User: How does a small binder grip a surface where greasy patches lie between acidic and basic side chains? The target is a tail assembly chaperone protein, and the binder is a helical minibinder of 87 residues.

Target sequence: MENKKIVSIQDLIKNKEAIQERKNKLYDIEIPNFGVVTVKQPTMGLVAEATKMDDGGDQYLIYESFVEPKLKDSALLKAYECSEPTDIVNKIFKAGEIAFISKAIMSCAGYGNDLKFKLHDELKN

Starting binder: SAIRELIDALRSAIERVKARGKPTDDDLDEAYDLFKAASKAIRRGEISEEDYRDLRAALFQYYRMFLQLGYFILAAQARRLERLLDQ

Predicted starting complex, target first:
């Protein structure tokens, strides 16, 4: 049995920490023939910046969202001879992987979600 | 012409993804390459009225397709190319 819970102000207050912690959750992405990586959810500001770029927006999103491995690690950037920090994304991942990983990162923040909605005039909730 | 070849390539790439129902690695690599080529062609200018309409329509189809498939950054890139073309 699953109950649909109507959200109240008291629910938001009582569950404040759990509600806010949802935004800090990390996600693991399994990349075929590569391994598992850990990402954080992109902020709205990061998404806006990435979507405004003429090119390289996927690489920028990935570079800023990776938690492990740390793509900003100076030894890593030196080993791959990166002249610009986001070059690391193009040097490690294939173009198709970049697009797939970017899509997964966006999904962690709920982009492409599937919400149901209906007219509010029902008295029994 | 180079513009016409680009338009034909865009259309063919879109149809391949639609036929599969989802993009492969090669489809995504091609999209990145085609978007770079489109940017260059638009910045050169001198696009006929017919090529303008066809290029704009193809870019819009890529935008819609990537948006529906959840590739929001690539969709945004296609839309930015439309805006560049409309300047």
């Amino acid at each position: 049995m699953e109950n649909k819970k109507i959200v109240s102000i008291q629910d938001l207050i009582k569950n404040k920490e759990a509600i806010q912690e949802r935004k800090n959750k990390l996600y693991d992405i399994e990349i075929p023939n590569f391994g598992v990586v850990t990402v954080k959810q992109p902020t709205m500001g990061l998404v806006a910046e990435a979507t405004k770029m003429d090119d390289g927006g996927d690489q920028y999103l990935i570079y800023e969202s990776f938690v492990e491995p740390k793509l900003k690690d100076s030894a890593l950037l030196k080993a791959y001879e990166c002249s610009e920090p986001t070059d690391i994304v193009n040097k490690i991942f294939k173009a198709g992987e970049i697009a797939f990983i970017s899509k997964a990162i966006m999904s962690c923040a709920g982009y492409g979600n599937d919400l149901k909605f209906k007219l509010h005039d029902e008295l029994k909730n | 012409s180079a513009i016409r070849e680009l338009i034909d390539a865009l259309r063919s790439a879109i149809e391949r993804v639609k036929a599969r129902g989802k993009p492969t690695d090669d489809d995504l690599d091609e999209a990145y390459d085609l978007f770079k080529a489109a940017s260059k062609a638009i910045r050169r200018g001198e696009i006929s009225e017919e090529d303008y309409r066809d290029l704009r329509a193809a870019l819009f189809q890529y935008y819609r397709m990537f948006l529906q498939l959840g590739y929001f950054i690539l969709a945004a890139q296609a839309r930015r190319l439309e805006r560049l073309l409309d300047q």

Expert: It has to cover nonpolar surface without leaving charged groups stranded away from water or a partner. All the structures and binding outcomes discussed here come from a model, and none is measured.

User: What does the binder edit Y32H do?

Expert: Y32, in helix 2, hydrogen-bonds to target D58 and rests against target A95 and A99. With histidine, predicted affinity is lower than for the starting design, the running best for now. The mutant has no reliable modelled placement, but the shorter side chain may fail to reach the aspartate.

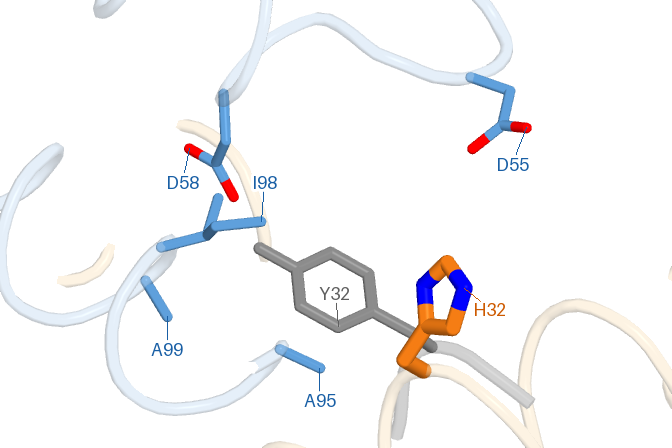
Y32H near target D58, A95 and A99, with the old side chain gray, the new one orange and target residues blue. The close-ups each come from a single predicted structure, whose polar contacts are dashed; some don't hold up in repeat predictions, and the text doesn't count them.

User: And Q77N, in helix 4?

Expert: Q77 forms a hydrogen bond with the backbone of target D54. The mutant is predicted to bind worse, and its contacts are uncertain. Asparagine keeps the amide but is a carbon shorter, so reach may matter.

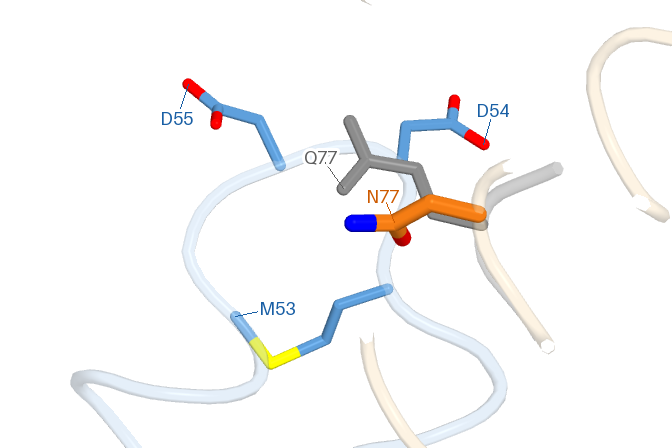
Q77N beside target M53, D54 and D55.

User: What about L28E+A76S?

Expert: L28, in helix 2, lies against target G96, A99 and F100, while A76, in helix 4, meets target T51. Predicted affinity is far lower, with no dependable bound structure. Both edits make nonpolar contact residues polar, which is probably costly, though their shares cannot be separated.

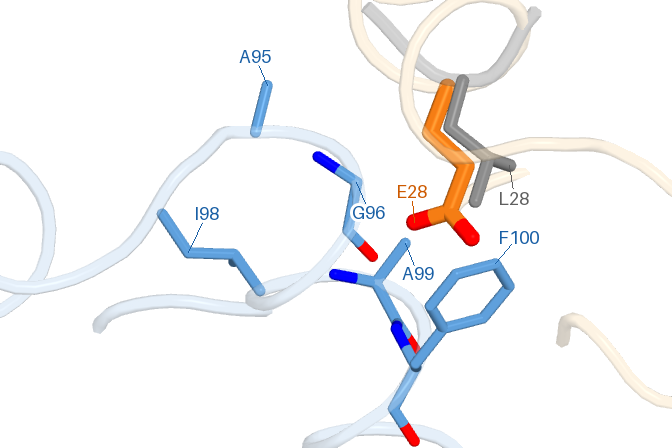
L28E laid onto the earlier design's pose, near target G96, A99 and F100.

User: How does I73L fare?

Expert: I73, in helix 4, nestles among target A50, T51, G57 and D58. The mutant is a poorer predicted binder and cannot be placed with confidence. Leucine is similarly greasy but branches differently, which suggests that shape matters here.

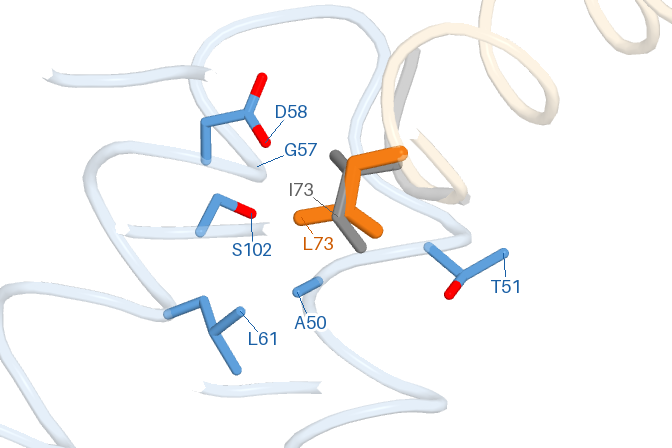
I73L among target A50, T51, G57 and D58.

User: What happens with R43K+Y63F?

Expert: R43, in helix 2, only grazes target D54, and Y63, in helix 3, has no lasting target contact. Predicted affinity is about the same, so neither edit is kept. Neither new residue engages the target steadily, which may explain the indifference.

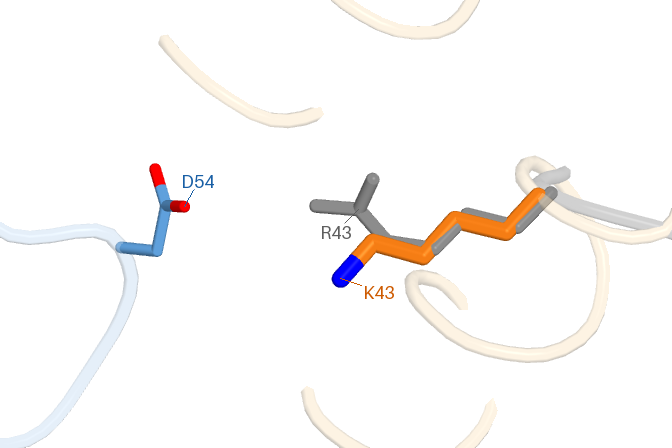
R43K with target D54.

User: And R43Q+L74Q?

Expert: R43 has that faint contact with target D54, and L74, in helix 4, lightly brushes target D58 and A99. This mutant is predicted to bind far worse, and its pose is unclear. Leucine might support the binder's own packing, or losing the positive charge might hurt; the pair cannot distinguish these.

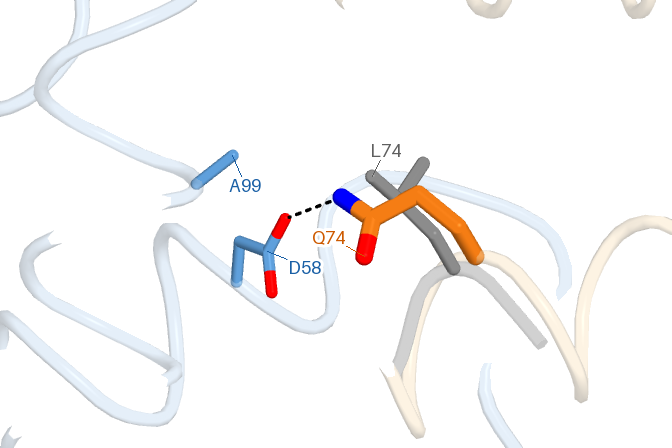
L74Q near target D58 and A99.

User: What does D25E do?

Expert: D25, in helix 2, touches target G96. Predicted affinity is higher, and this mutant becomes the running best. E25 keeps that contact and also lies against target K94, forming a salt bridge, although binder L28 loses target G96. The extra carbon probably brings the carboxylate within reach of the lysine.

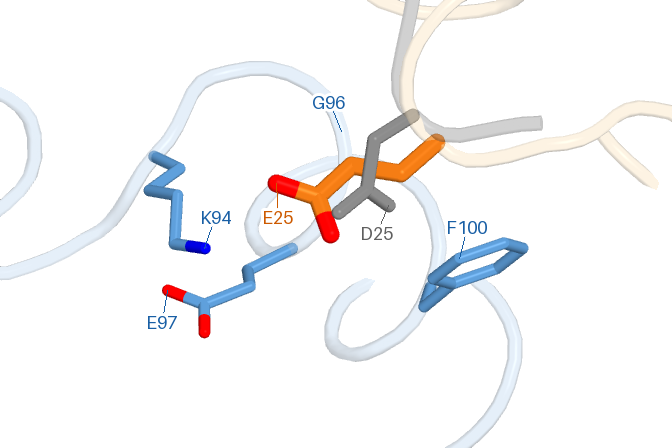
D25E with target K94, G96, E97 and F100.

User: With E25 in place, what about L74F?

Expert: L74 makes only glancing contact with target D58 and A99. The mutant is a far poorer predicted binder, with no trustworthy pose. Such light contacts do not explain the loss; perhaps the ring crowds the binder's helices or the interface.

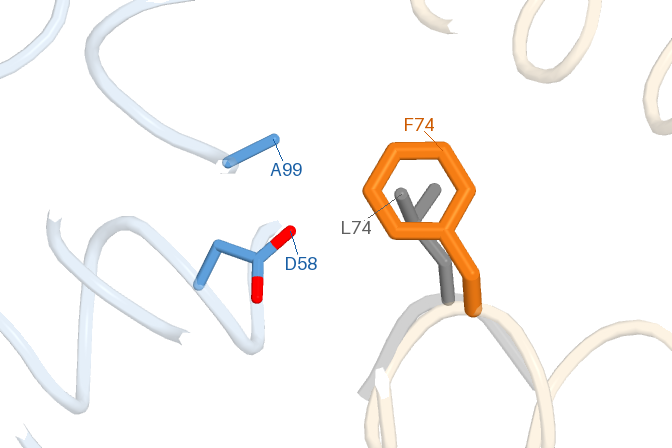
L74F near target D58 and A99.

User: How about L28M+Y32H?

Expert: L28 now covers target A99 and F100, while Y32 bonds to target D58 and touches target A95 and A99. Predicted affinity is lower. M28 adds target G96, and the backbone of binder L69 bonds to target K103, but H32 retains only target A95, which binder D29 no longer touches. Since Y32H was unfavorable alone, it is the likelier cause.

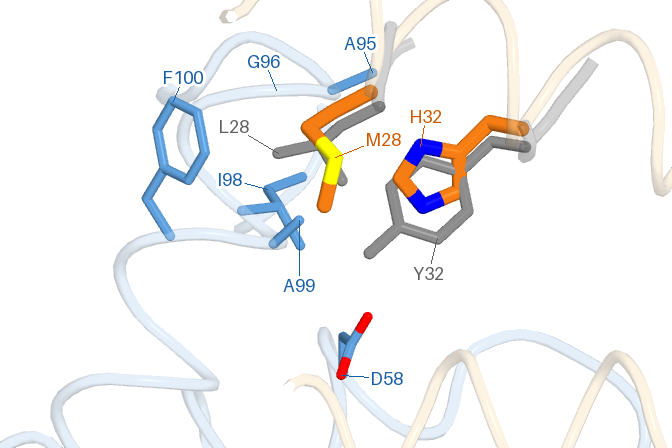
L28M+Y32H with target D58, A95, G96, A99 and F100.

User: And R43K+Q77N?

Expert: In the running best, R43 skims target D54, and Q77 only skims target D54 and D55. The pair is predicted to bind worse. K43 has no stable partner, and N77 makes faint contact with target M53 and D54. These small shifts explain little, but the earlier mutants point toward Q77N.

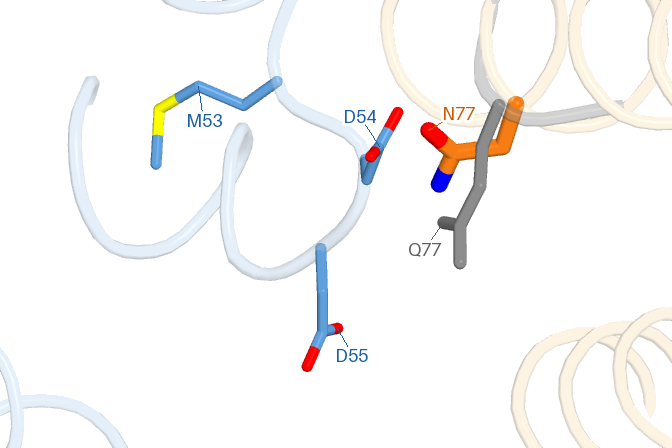
Q77N near target M53, D54 and D55.

User: What comes of F72E?

Expert: F72, in helix 4, sits against target M106, Y111 and G112. Glutamate makes a poorer predicted binder. E72 keeps the first two contacts but loses the glycine; binder E25 also stops packing against target K94, while binder L28 regains target G96. A carboxylate probably suits this largely nonpolar patch less well than a ring.

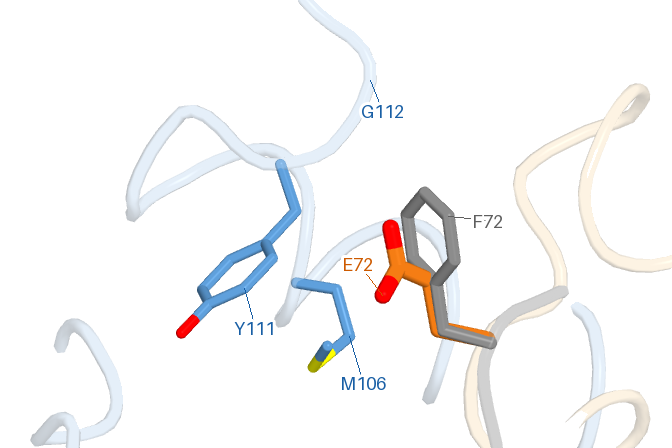
F72E against target M106, Y111 and G112.

User: What about A76I?

Expert: The methyl group of A76 touches target T51. Predicted affinity is lower with isoleucine. I76 still meets that threonine, and binder L28 picks up target G96, so the contacts give no clear reason. There may be little room for a branched side chain.

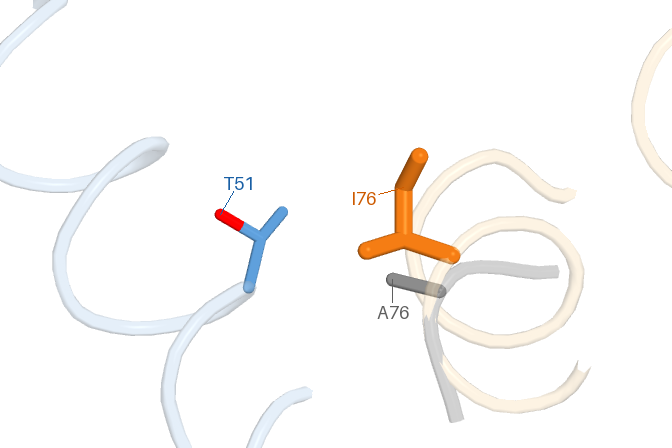
A76I beside target T51.

User: And L69H?

Expert: L69, in helix 3, just reaches target K103. The mutant is predicted to bind about as well, and leucine stays. H69 hydrogen-bonds to that lysine through its backbone, which needs no particular side chain, and binder E25 shifts its packing from target K94 to F100.

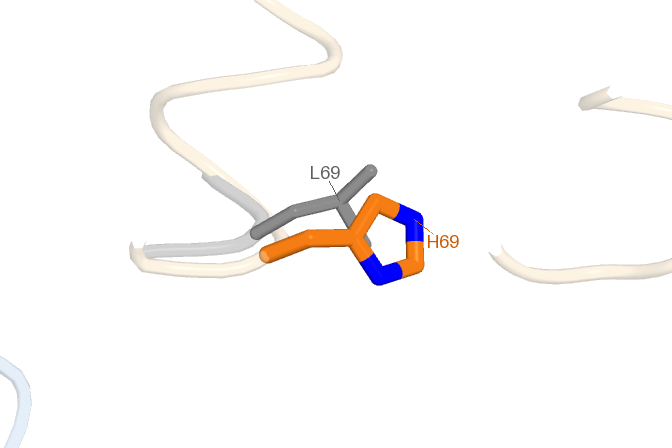
L69H, with no target residue close enough to be drawn.

User: How does Y71F fare?

Expert: Y71, in a loop, lies against target A99, F100 and K103. The mutant is a better predicted binder and becomes the running best. F71 keeps the same partners, while binder E25 moves its packing from target K94 to F100. The contacts do not explain the gain, but a ring without a hydroxyl may be cheaper to bury.

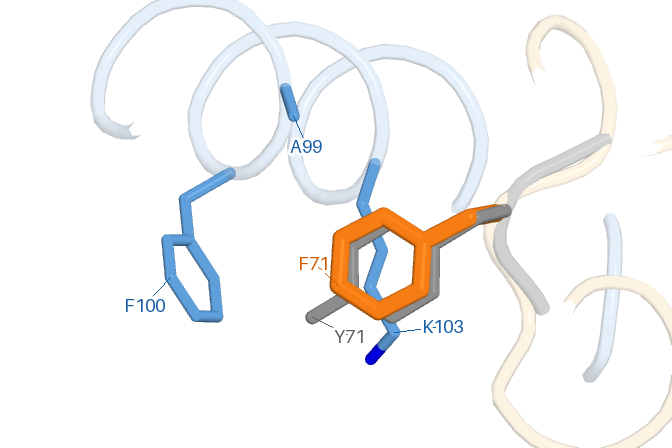
Y71F against target A99, F100 and K103.

User: What does R43K do alone?

Expert: R43 still only grazes target D54. Predicted affinity is essentially unchanged, so arginine remains. K43 makes no persistent contact, suggesting there is little to lose by exchanging these positive side chains.

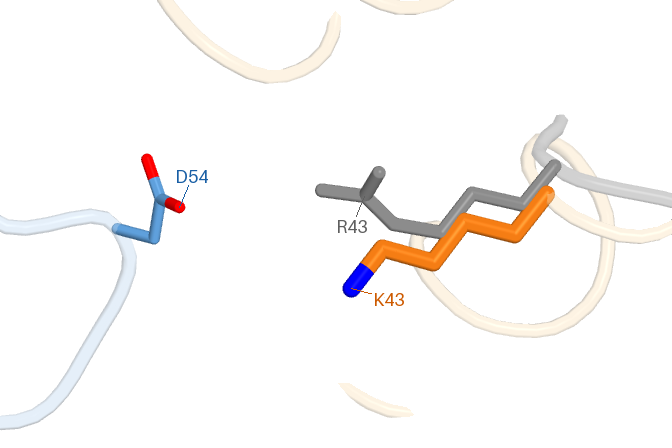
R43K near target D54.

User: And E25L+F72R?

Expert: E25 forms a salt bridge with target K94 and touches target G96 and F100, close to the like charge of target E97. F72 covers target M106, Y111 and G112. Predicted affinity is far lower. L25 touches target G96, E97 and F100 but cannot form the bridge, R72 loses target G112, and binder A76 leaves target T51. Both the missing bridge and a charge on the nonpolar patch could contribute.

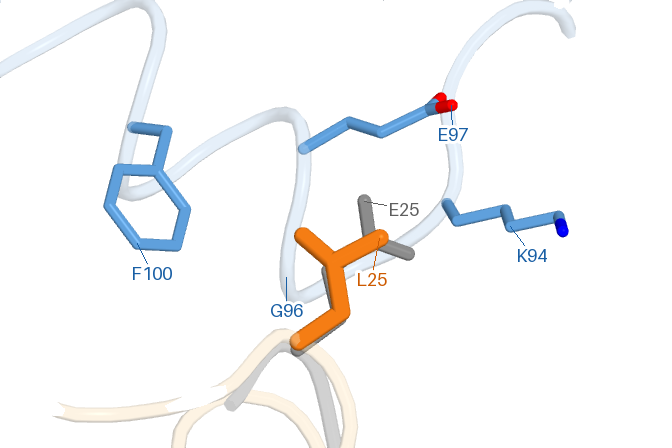
E25L with target K94, G96, E97 and F100.

User: What happens with S39L?

Expert: S39, in helix 2, has no consistent contact with the target. The mutant is predicted to bind better and takes over as the running best. L39 rests against target D54, the backbone of binder L69 bonds to target K103, and binder I73 trades target L61 for M106. Leucine probably fills space that serine leaves open.

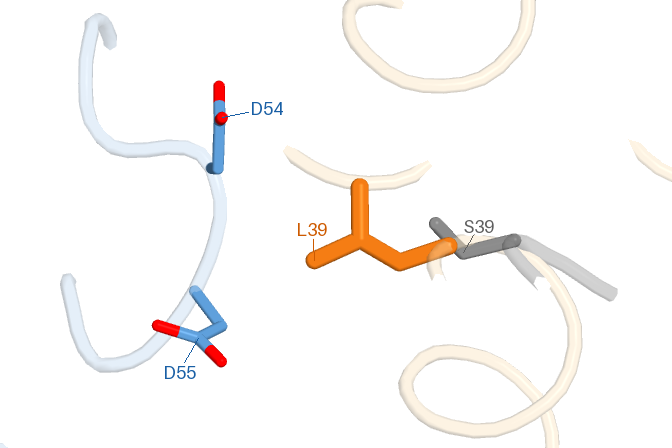
S39L beside target D54 and D55.

User: How about P23A+D29A?

Expert: P23, in a loop, brushes target F100, and D29, in helix 2, sits against target A95. Predicted affinity is higher, so both edits join the running best. A23 only grazes target F100, and A29 target A95 and G96. Binder L28 loses target G96, and binder R80 loses its bond to the backbone of target K52. The contacts do not account for the gain; removing a charge near nonpolar surface or relaxing the loop might, but neither edit is isolated.

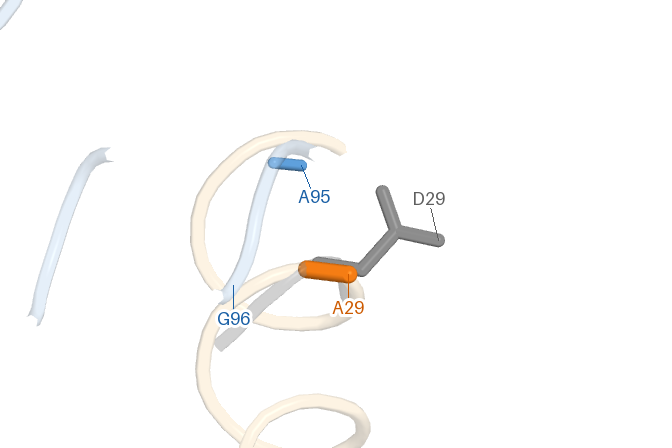
D29A near target A95 and G96.

User: And R43K+F60E?

Expert: R43 now forms a salt bridge with target D54, while F60, in helix 3, has no regular target partner. Predicted affinity is about the same, and the running best stands. K43 preserves the bridge, E60 does not engage the target, and binder R80 gains packing against target D54. Either positive side chain seems adequate at position 43.

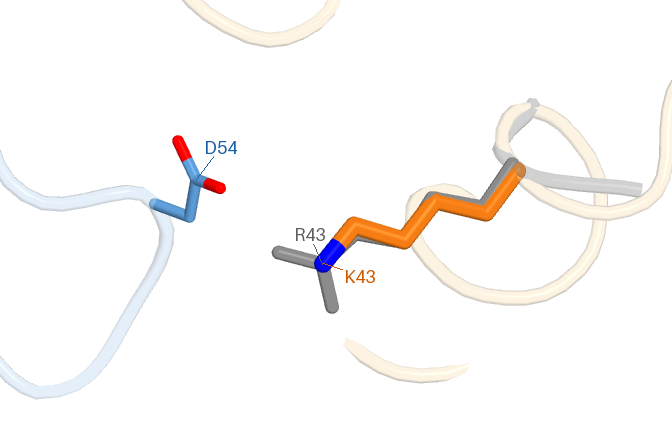
R43K beside target D54.

User: Which design is best overall?

Expert: The one carrying P23A+D25E+D29A+S39L+Y71F. It is predicted to bind far better than the start, and its interface is modelled with confidence.

Final binder: SAIRELIDALRSAIERVKARGKATEDDLAEAYDLFKAALKAIRRGEISEEDYRDLRAALFQYYRMFLQLGFFILAAQARRLERLLDQ

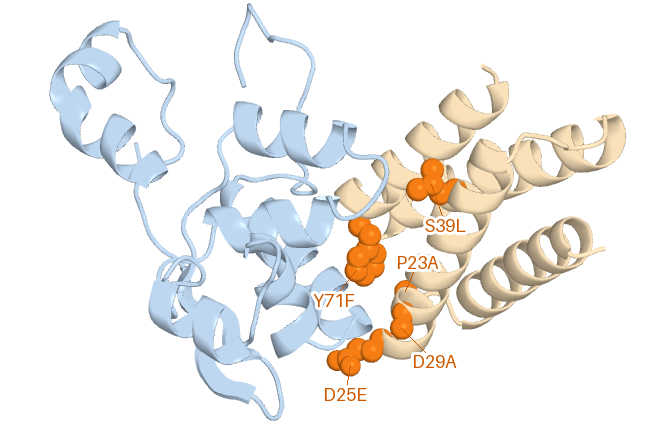
The whole final complex, with the target pale blue, the binder pale orange and side chains that differ from the start as orange spheres.

User: What does this target want from a binder?

Expert: The predictions favor a nonpolar center with closely fitted shapes. Binder L28 and F71 cover target A99 and F100, binder F72 covers target M106 and Y111, binder I73 fits by target G57 and D58, and the small binder A76 meets target T51.

Around that center, they favor side chains long enough to reach their partners. Binder E25 pairs with target K94, and binder Y32 bonds to target D58. Target D54 receives salt bridges from binder R43 and R80, a hydrogen bond to its backbone from binder Q77, and packing from binder L39 and L84.

On the binder, the predictions argue against shortening Y32 or Q77, changing the branching of I73, enlarging L74 or A76, and putting a charge at position 72. Polar replacements at 28, 74 and 76 also look risky, although that evidence comes only from paired edits.